The target was a TraR/DksA family transcriptional regulator from Microcella.

Target sequence: MSNERDEHGAADALARRRAEAAARVEQMRHELRAVQSARSTNSDDDEHDPEGATMSQAWSQVSGVLDSAVRELDELDTALERVATGDYGICRRCGRAIDPARLDARPGAALCIDCARLAG

Starting binder, a nanobody numbered sequentially along its chain: QVQLQESGGGLVQAGGSLRLSCAASGSIGSFHSTDWDRQAPGKQRELVATIIGRHVILYADSVKGRFTISRDNAKNTVYLQMNSLKPEDTAVYYCNAKAYDDDDTPIYYWGQGTQVTVSS

The predicted pose of the binder on its target:
Amino acid sequence: MSNERDEHGAADALARRRAEAAARVEQMRHELRAVQSARSTNSDDDEHDPEGATMSQAWSQVSGVLDSAVRELDELDTALERVATGDYGICRRCGRAIDPARLDARPGAALCIDCARLAG
Amino acid sequence: QVQLQESGGGLVQAGGSLRLSCAASGSIGSFHSTDWDRQAPGKQRELVATIIGRHVILYADSVKGRFTISRDNAKNTVYLQMNSLKPEDTAVYYCNAKAYDDDDTPIYYWGQGTQVTVSS
């Protein structure tokens, strides 16, 4: 039992999440460029054109999802760095373990929820 | 109040270069994303370039290979380096940015625009 199962398992799980987030980023980049291309082509459609309003709505939805995926990708990179340095899941201010639910939502969290609220 | 400050616009001959800057006034965290848009007289506003997080950069096809977006995290500033400028690049260039507060609520910032004029 020389295997550091928890640390190894956390790194593997984070790496899998990162691969999924990276794939979502690439998919959303592709979709966003398609929406941008459609807007550019249809910029002078009739002023009563519901498709114009629909394309603006599609842009907002795709850009919001891309933004969230990039945020997650950045947080997973931070988490993997913290695993490598041995402080993943440890609050940098108080030294306590960060709640697992918080780490699931914010893998890159450096502070527990209480210390994060004090900082901000 | 936090506002975006564009700078670096001006008059330049075709083939020339300009560097635009977009910085937030006041104290905020790092931008998550910054967009450069432009609007020429009589034309619709179009996306030029965007940088999202540390990993995603997108360009409009019309500027790809000539413009470069970059980020100085220490100054919380995003730049647009514009090379090989053409008369059709003449427009008001606008900076928009997005950040998140401690509660993951998006905060949007809008610039006032800087004029770029490319003479033939």

Every structure and outcome here reflects a computer prediction of the interface, and none was measured in a laboratory.

The first mutant carried Y59->A, in CDR2 of the binder, where the tyrosine had no lasting contact with the target. When this substitution was made, predicted binding stayed put. The pose shifted, the alanine grazed target Q36, and binder R54 gained a hydrogen bond to the backbone of target D74. The ring seemed dispensable, but the starting design remained the incumbent.

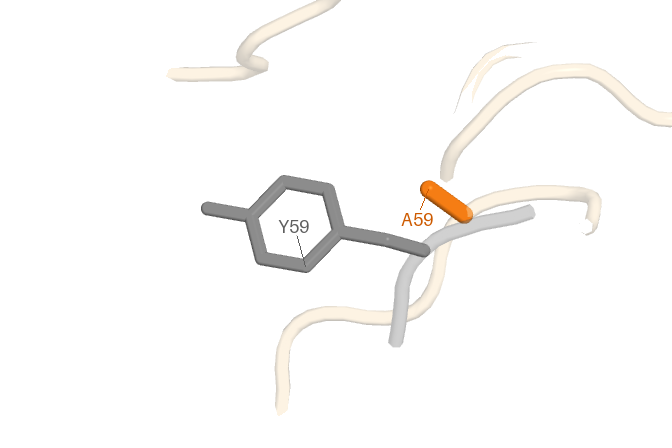
Binder Y59->A, with no target residue near enough to draw; close-ups show the old side chain in grey, the new in orange and target residues in blue. The close-ups each come from a single predicted structure, whose polar contacts are dashed; the discussion ignores those that don't recur across predictions.

The next mutant combined S30->G in CDR1 with I107->V in CDR3, replacing residues that had no regular hold on the target. With these substitutions, modelled binding held steady. Neither new residue engaged the target, although binder I52 picked up contact with target D67. Trimming idle side chains apparently mattered little, and the pair was not kept.

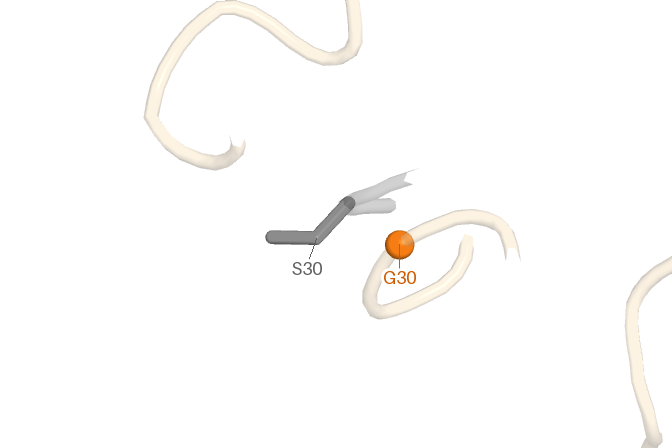
Binder S30->G, with no target residue near enough to draw.

H32->N and S33->I were tried together in CDR1. Binder H32 had hydrogen-bonded to the side chain and backbone of target D67 and lain against D67, V70 and R71, while binder S33 only brushed D67. In this mutant, the predicted interaction was strongly disfavoured, and no reliable pose emerged. Asparagine may have covered too little of the helix, or isoleucine may have crowded the target's aspartate; the effects could not be separated.

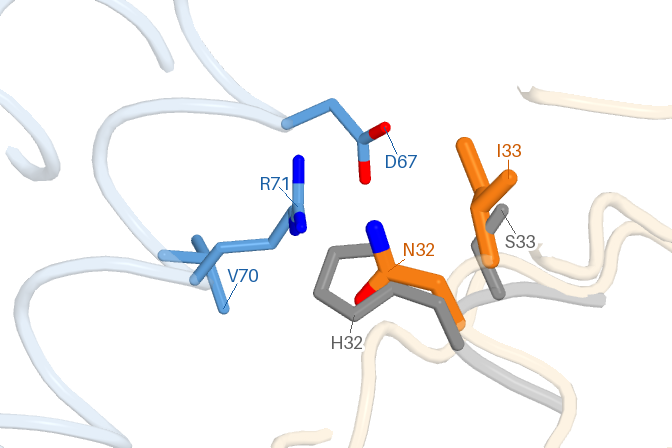
Binder H32->N and S33->I, overlaid on the incumbent's pose beside target D67, V70 and R71.

H55->I replaced a CDR2 histidine that rested on target L73 and hydrogen-bonded to target D74 and D77. When it was made, predicted binding went down, and the mutant could not be placed with confidence. Isoleucine could suit a neighbouring leucine, but it offered the aspartates no side-chain hydrogen bond, a plausible cause of the loss.

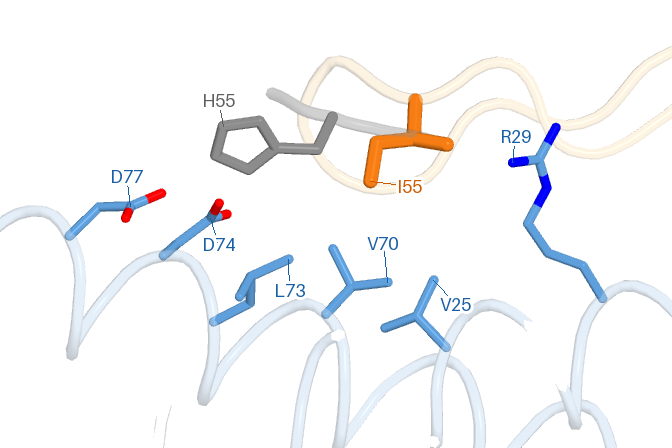
Binder H55->I among target residues including L73, D74 and D77.

G53->H put a ring into CDR2 where a glycine had just skimmed target V70 and D74. With this substitution, computed binding weakened, and the pose became uncertain. There may have been no room for histidine so close to the helix, or the loop may have needed the backbone freedom of glycine.

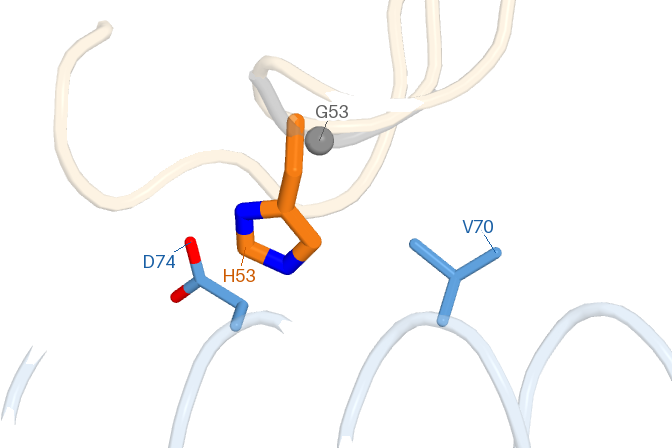
Binder G53->H beside target V70 and D74.

Another mutant paired H55->R with Y59->A, changing the histidine that met target L73, D74 and D77 along with the unengaged tyrosine. Here the interaction was predicted to be disfavoured, and no dependable pose was found. Since Y59->A alone had been neutral, arginine was the likelier cause. A positive charge near the aspartates was apparently not enough, perhaps because a long, flexible chain fitted less well than a ring.

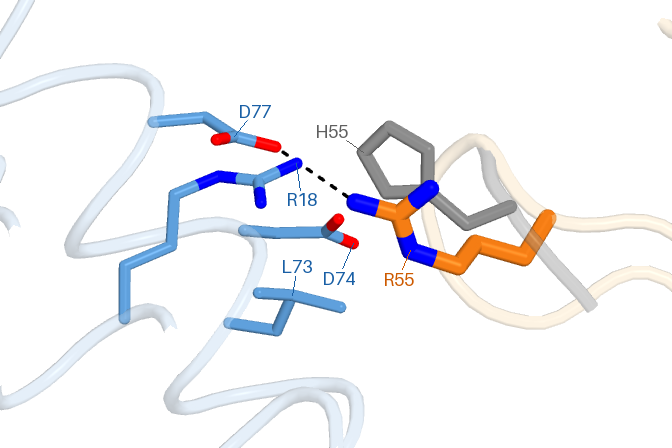
Binder H55->R with target R18, L73, D74 and D77.

Y100->I altered a CDR3 tyrosine that hydrogen-bonded to target D67 and leaned on target R71. When this substitution was made, predicted binding fell sharply, leaving no trustworthy pose. Isoleucine lacked both the hydroxyl and the flat aromatic face that suits an arginine, and either loss could have mattered.

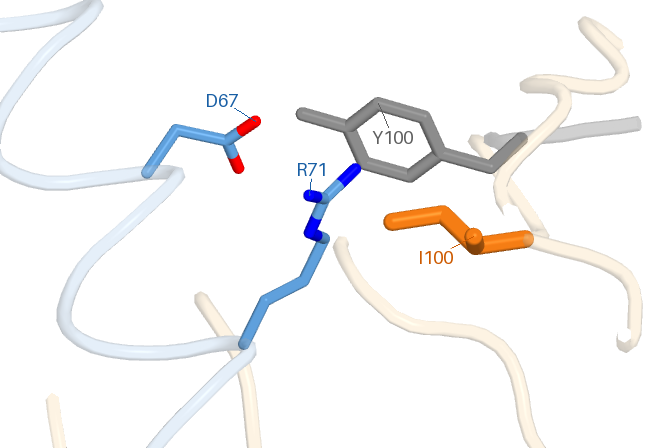
Binder Y100->I beside target D67 and R71.

D101->S and I107->V changed CDR3 residues that made no consistent contact with the target. With the pair, modelled binding was essentially unchanged. The serine and valine stayed clear of the target too, which probably explained why even removing a charge had so little effect. The incumbent stood.

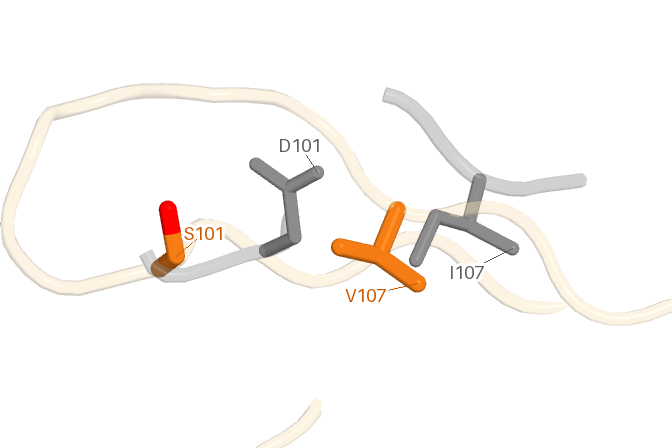
Binder D101->S and I107->V, with no target residue near enough to draw.

L58->Y enlarged a CDR2 residue that sat against target R29. In this mutant, the computed interaction was disfavoured, and its placement was doubtful. The extra length and polar tip of tyrosine may have been hard to accommodate, though no contacts were available to confirm this.

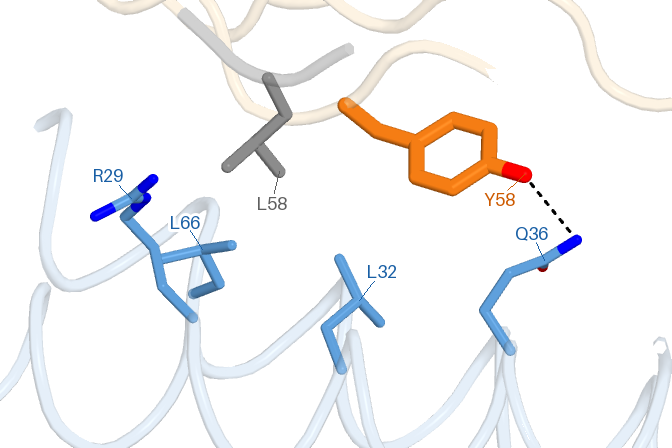
Binder L58->Y with target R29, L32, Q36 and L66.

H32->D and Y100->E placed acids at binder positions that had both hydrogen-bonded to target D67 and pressed against target R71. When both were made, predicted binding dropped steeply, and no credible pose remained. Acids might have paired with R71, but repulsion from D67 and the loss of the rings probably outweighed any such attraction.

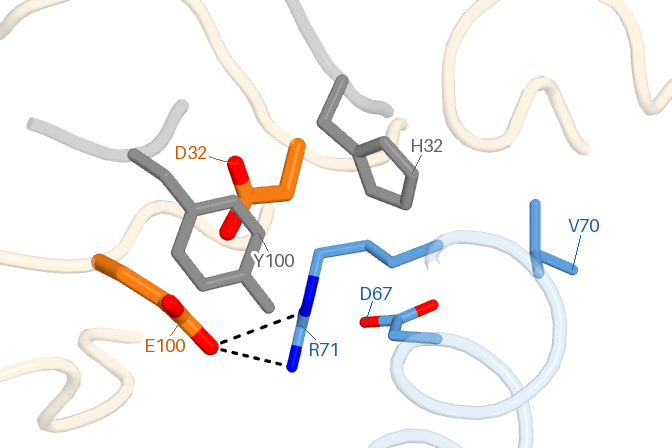
Binder H32->D and Y100->E beside target D67, V70 and R71.

I52->Q and V56->M were combined in CDR2, where the isoleucine had covered target L66 and V70 and the valine had touched target R29 and V70. With these substitutions, modelled binding weakened greatly, and the pose was unresolved. A polar amide on a hydrophobic patch and a longer chain in place of a compact one were both plausible liabilities.

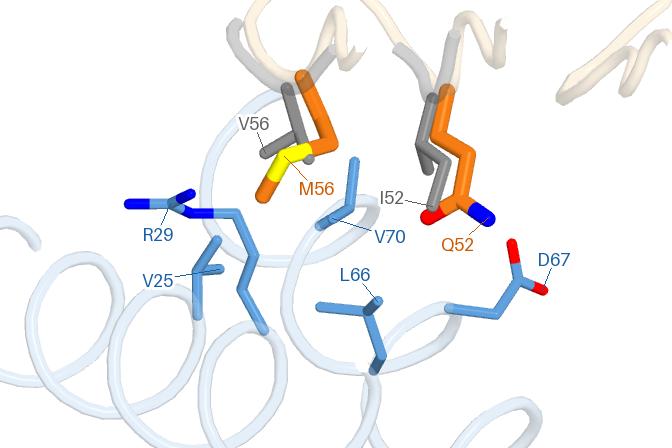
Binder I52->Q and V56->M among target residues including R29, L66 and V70.

L58->F came with Y100->Q, changing the leucine beside target R29 and the tyrosine that engaged target D67 and R71. For this mutant, the interaction was predicted to be heavily disfavoured, again without a convincing pose. The result resembled that of Y100->I and hinted at a need for the aromatic ring, although the phenylalanine could have contributed.

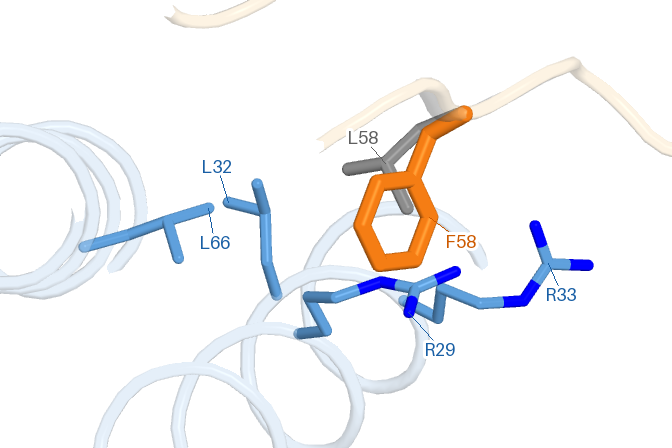
Binder L58->F, overlaid on the incumbent's pose with target R29, L32, R33 and L66.

S30->R and S33->R lengthened two CDR1 serines, the first free of steady contacts and the second only brushing target D67. When both were made, predicted binding went up, and this mutant became the incumbent. Binder R33 formed a salt bridge with target D67 and a hydrogen bond to target S63, while binder R54 gained a hydrogen bond to the backbone of target D74. Binder R30 lay near the like charge of target R106. The contacts pointed to position 33 as the source of the gain, but neither arginine was tested alone.

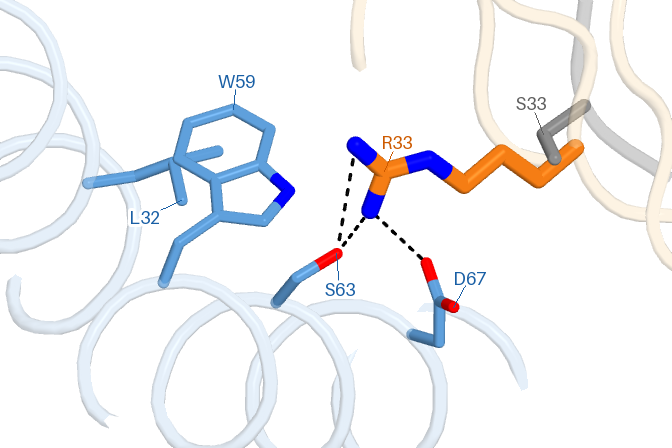
Binder S33->R with target L32, W59, S63 and D67.

On this new background, D104->L replaced a CDR3 aspartate that lay against target R71 and formed salt bridges with target R71 and R106. With the substitution, computed binding weakened. Leucine still touched both arginines, and the backbone of binder D102 gained a hydrogen bond to R106. Binder R30 moved away from R106, and binder R54 lost its bond to the backbone of target D74. A purely nonpolar side chain was probably a poor partner for this charged patch.

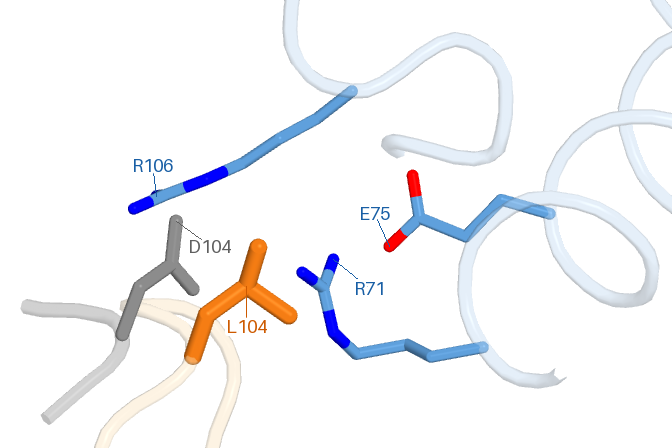
Binder D104->L with target R71, E75 and R106.

L58->F was next paired with Y100->H. In the incumbent, the leucine only grazed target R29, L32, R33 and L66, and the tyrosine rested on target R71. In this mutant, the predicted interaction was disfavoured. The phenylalanine reached target L32, Q36 and W59, the histidine stayed on R71, and the backbone of binder Y59 bonded to Q36, while binder R54 lost its bond to the backbone of target D74. The smaller ring at position 100 may have been less effective, but the contacts did not clearly explain the decline.

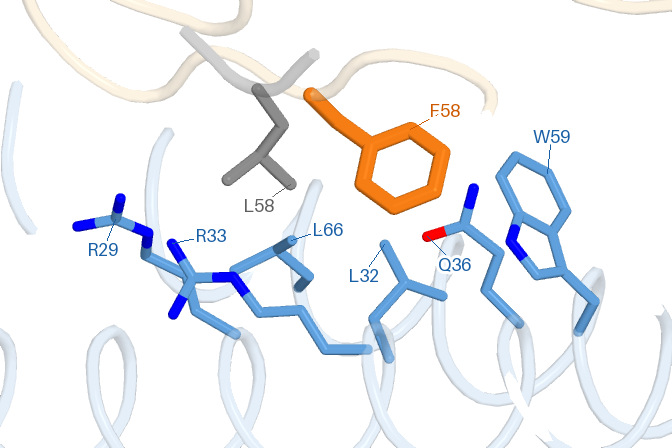
Binder L58->F among target residues including L32, Q36 and W59.

H32->L changed the CDR1 histidine, which by then hydrogen-bonded to the backbone of target D67 and lay against target V70 and R71. When it was made, predicted binding rose, and the mutant became the incumbent. Leucine nestled against D67 and R71 without a hydrogen bond, and binder R30 no longer sat near target R106. With binder R33 now pairing with D67, nonpolar bulk may have served position 32 better than polarity. That reading also fitted the earlier losses with the smaller, polar asparagine and aspartate, though both had come with other substitutions.

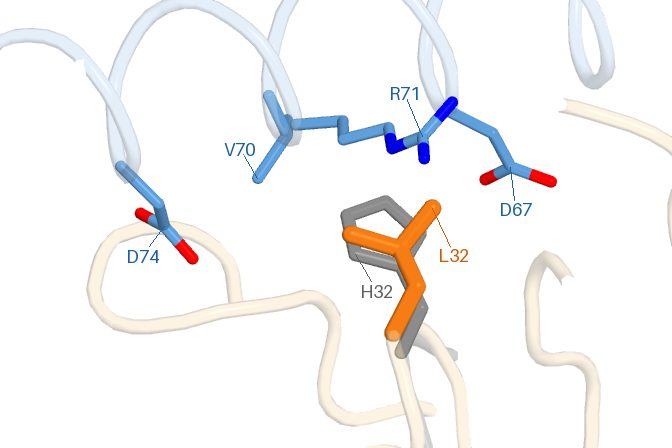
Binder H32->L beside target D67, V70, R71 and D74.

H55->Y and D104->Q were then tried together. The histidine had touched target L73 and hydrogen-bonded to target D74 and D77, and the aspartate had formed salt bridges with target R71 and R106. With the pair, modelled binding improved, and this mutant took over as the incumbent. The tyrosine spread across target V70, L73 and D74, kept a hydrogen bond to D77 and bonded through its backbone to target R29. The glutamine's backbone bonded to R71.

Elsewhere, binder R30 gained a salt bridge with target D74, binder R33 settled against target D67, and the backbone of binder Y59 bonded to target Q36, while binder R54 gave up hydrogen bonds to target D74 and T78. Unlike isoleucine or arginine, tyrosine preserved a hydrogen-bonding ring at position 55. Unlike leucine, glutamine kept position 104 polar. Either could have helped, and the credit could not be divided.

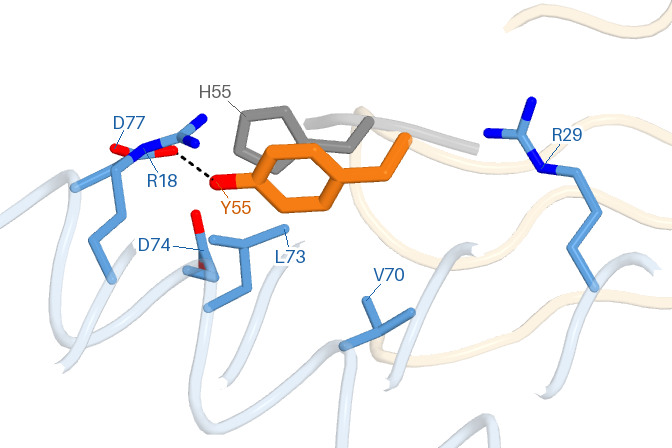
Binder H55->Y among target residues including R29, V70, L73, D74 and D77.

I52->V was combined with L58->F in CDR2, where the isoleucine contacted target L66, D67 and V70 and the leucine contacted target L32. In this mutant, the predicted interaction was about the same, so the incumbent stayed. Valine kept D67 and V70 but lost L66, while phenylalanine lay against target R29, L32 and R33. The changes may have been individually harmless or may have offset each other. Their tolerance suggested that position 100 had been the main problem in the earlier L58->F mutants, although the backgrounds differed.

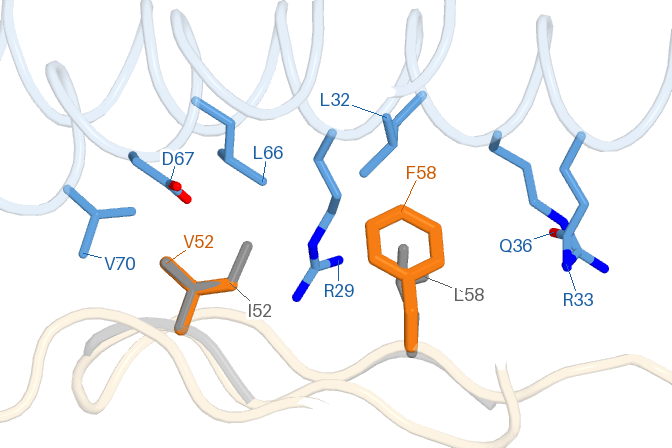
Binder I52->V and L58->F among target residues including R29, L32, R33, L66, D67 and V70.

The best design overall carried S30->R, H32->L, S33->R, H55->Y and D104->Q. Its predicted binding was far better than that of the starting nanobody, and its interface was modelled with moderate confidence.

Final sequence: QVQLQESGGGLVQAGGSLRLSCAASGSIGRFLRTDWDRQAPGKQRELVATIIGRYVILYADSVKGRFTISRDNAKNTVYLQMNSLKPEDTAVYYCNAKAYDDDQTPIYYWGQGTQVTVSS

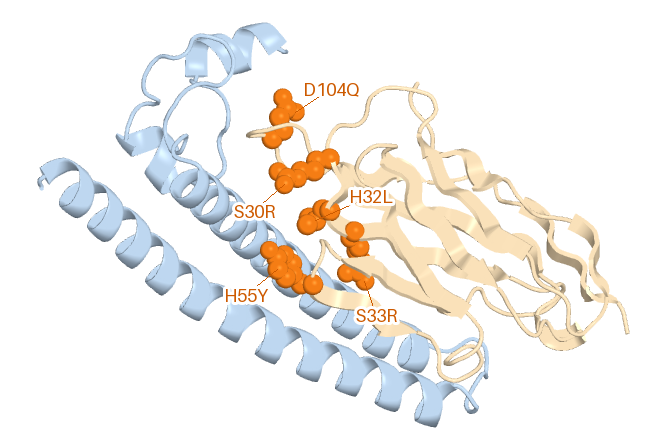
The whole final complex, with the target in pale blue, the binder in pale orange and the side chains that differ from the start as orange spheres.

The predictions favoured a binder that covered the target helix around L66, V70 and L73 while complementing its charges. Basic residues faced the acids: binder R33 and K98 paired with target D67, binder R30 with target D74, and binder R54 with target D74 and E81. In return, binder D102 and D103 paired with target R102 and R106, although those binder positions were never varied.

Packing was best served by leucine at binder position 32, compact hydrophobic residues at 52 and 56, and glycine at 53. Position 55 favoured a ring able to hydrogen-bond to target D77, and position 100 favoured tyrosine against target R71; every mutant lacking that tyrosine fared worse. Binder position 58 accepted leucine or, in one pairing, phenylalanine, and position 104 appeared to need polarity but not necessarily charge. Trimming binder positions 59, 101 and 107 made little difference.

The predictions argued against histidine at binder position 53, isoleucine or arginine at 55, tyrosine at 58 and leucine at 104. On the weaker evidence of paired substitutions, they also discouraged acids facing target D67 and a polar side chain over target L66 and V70.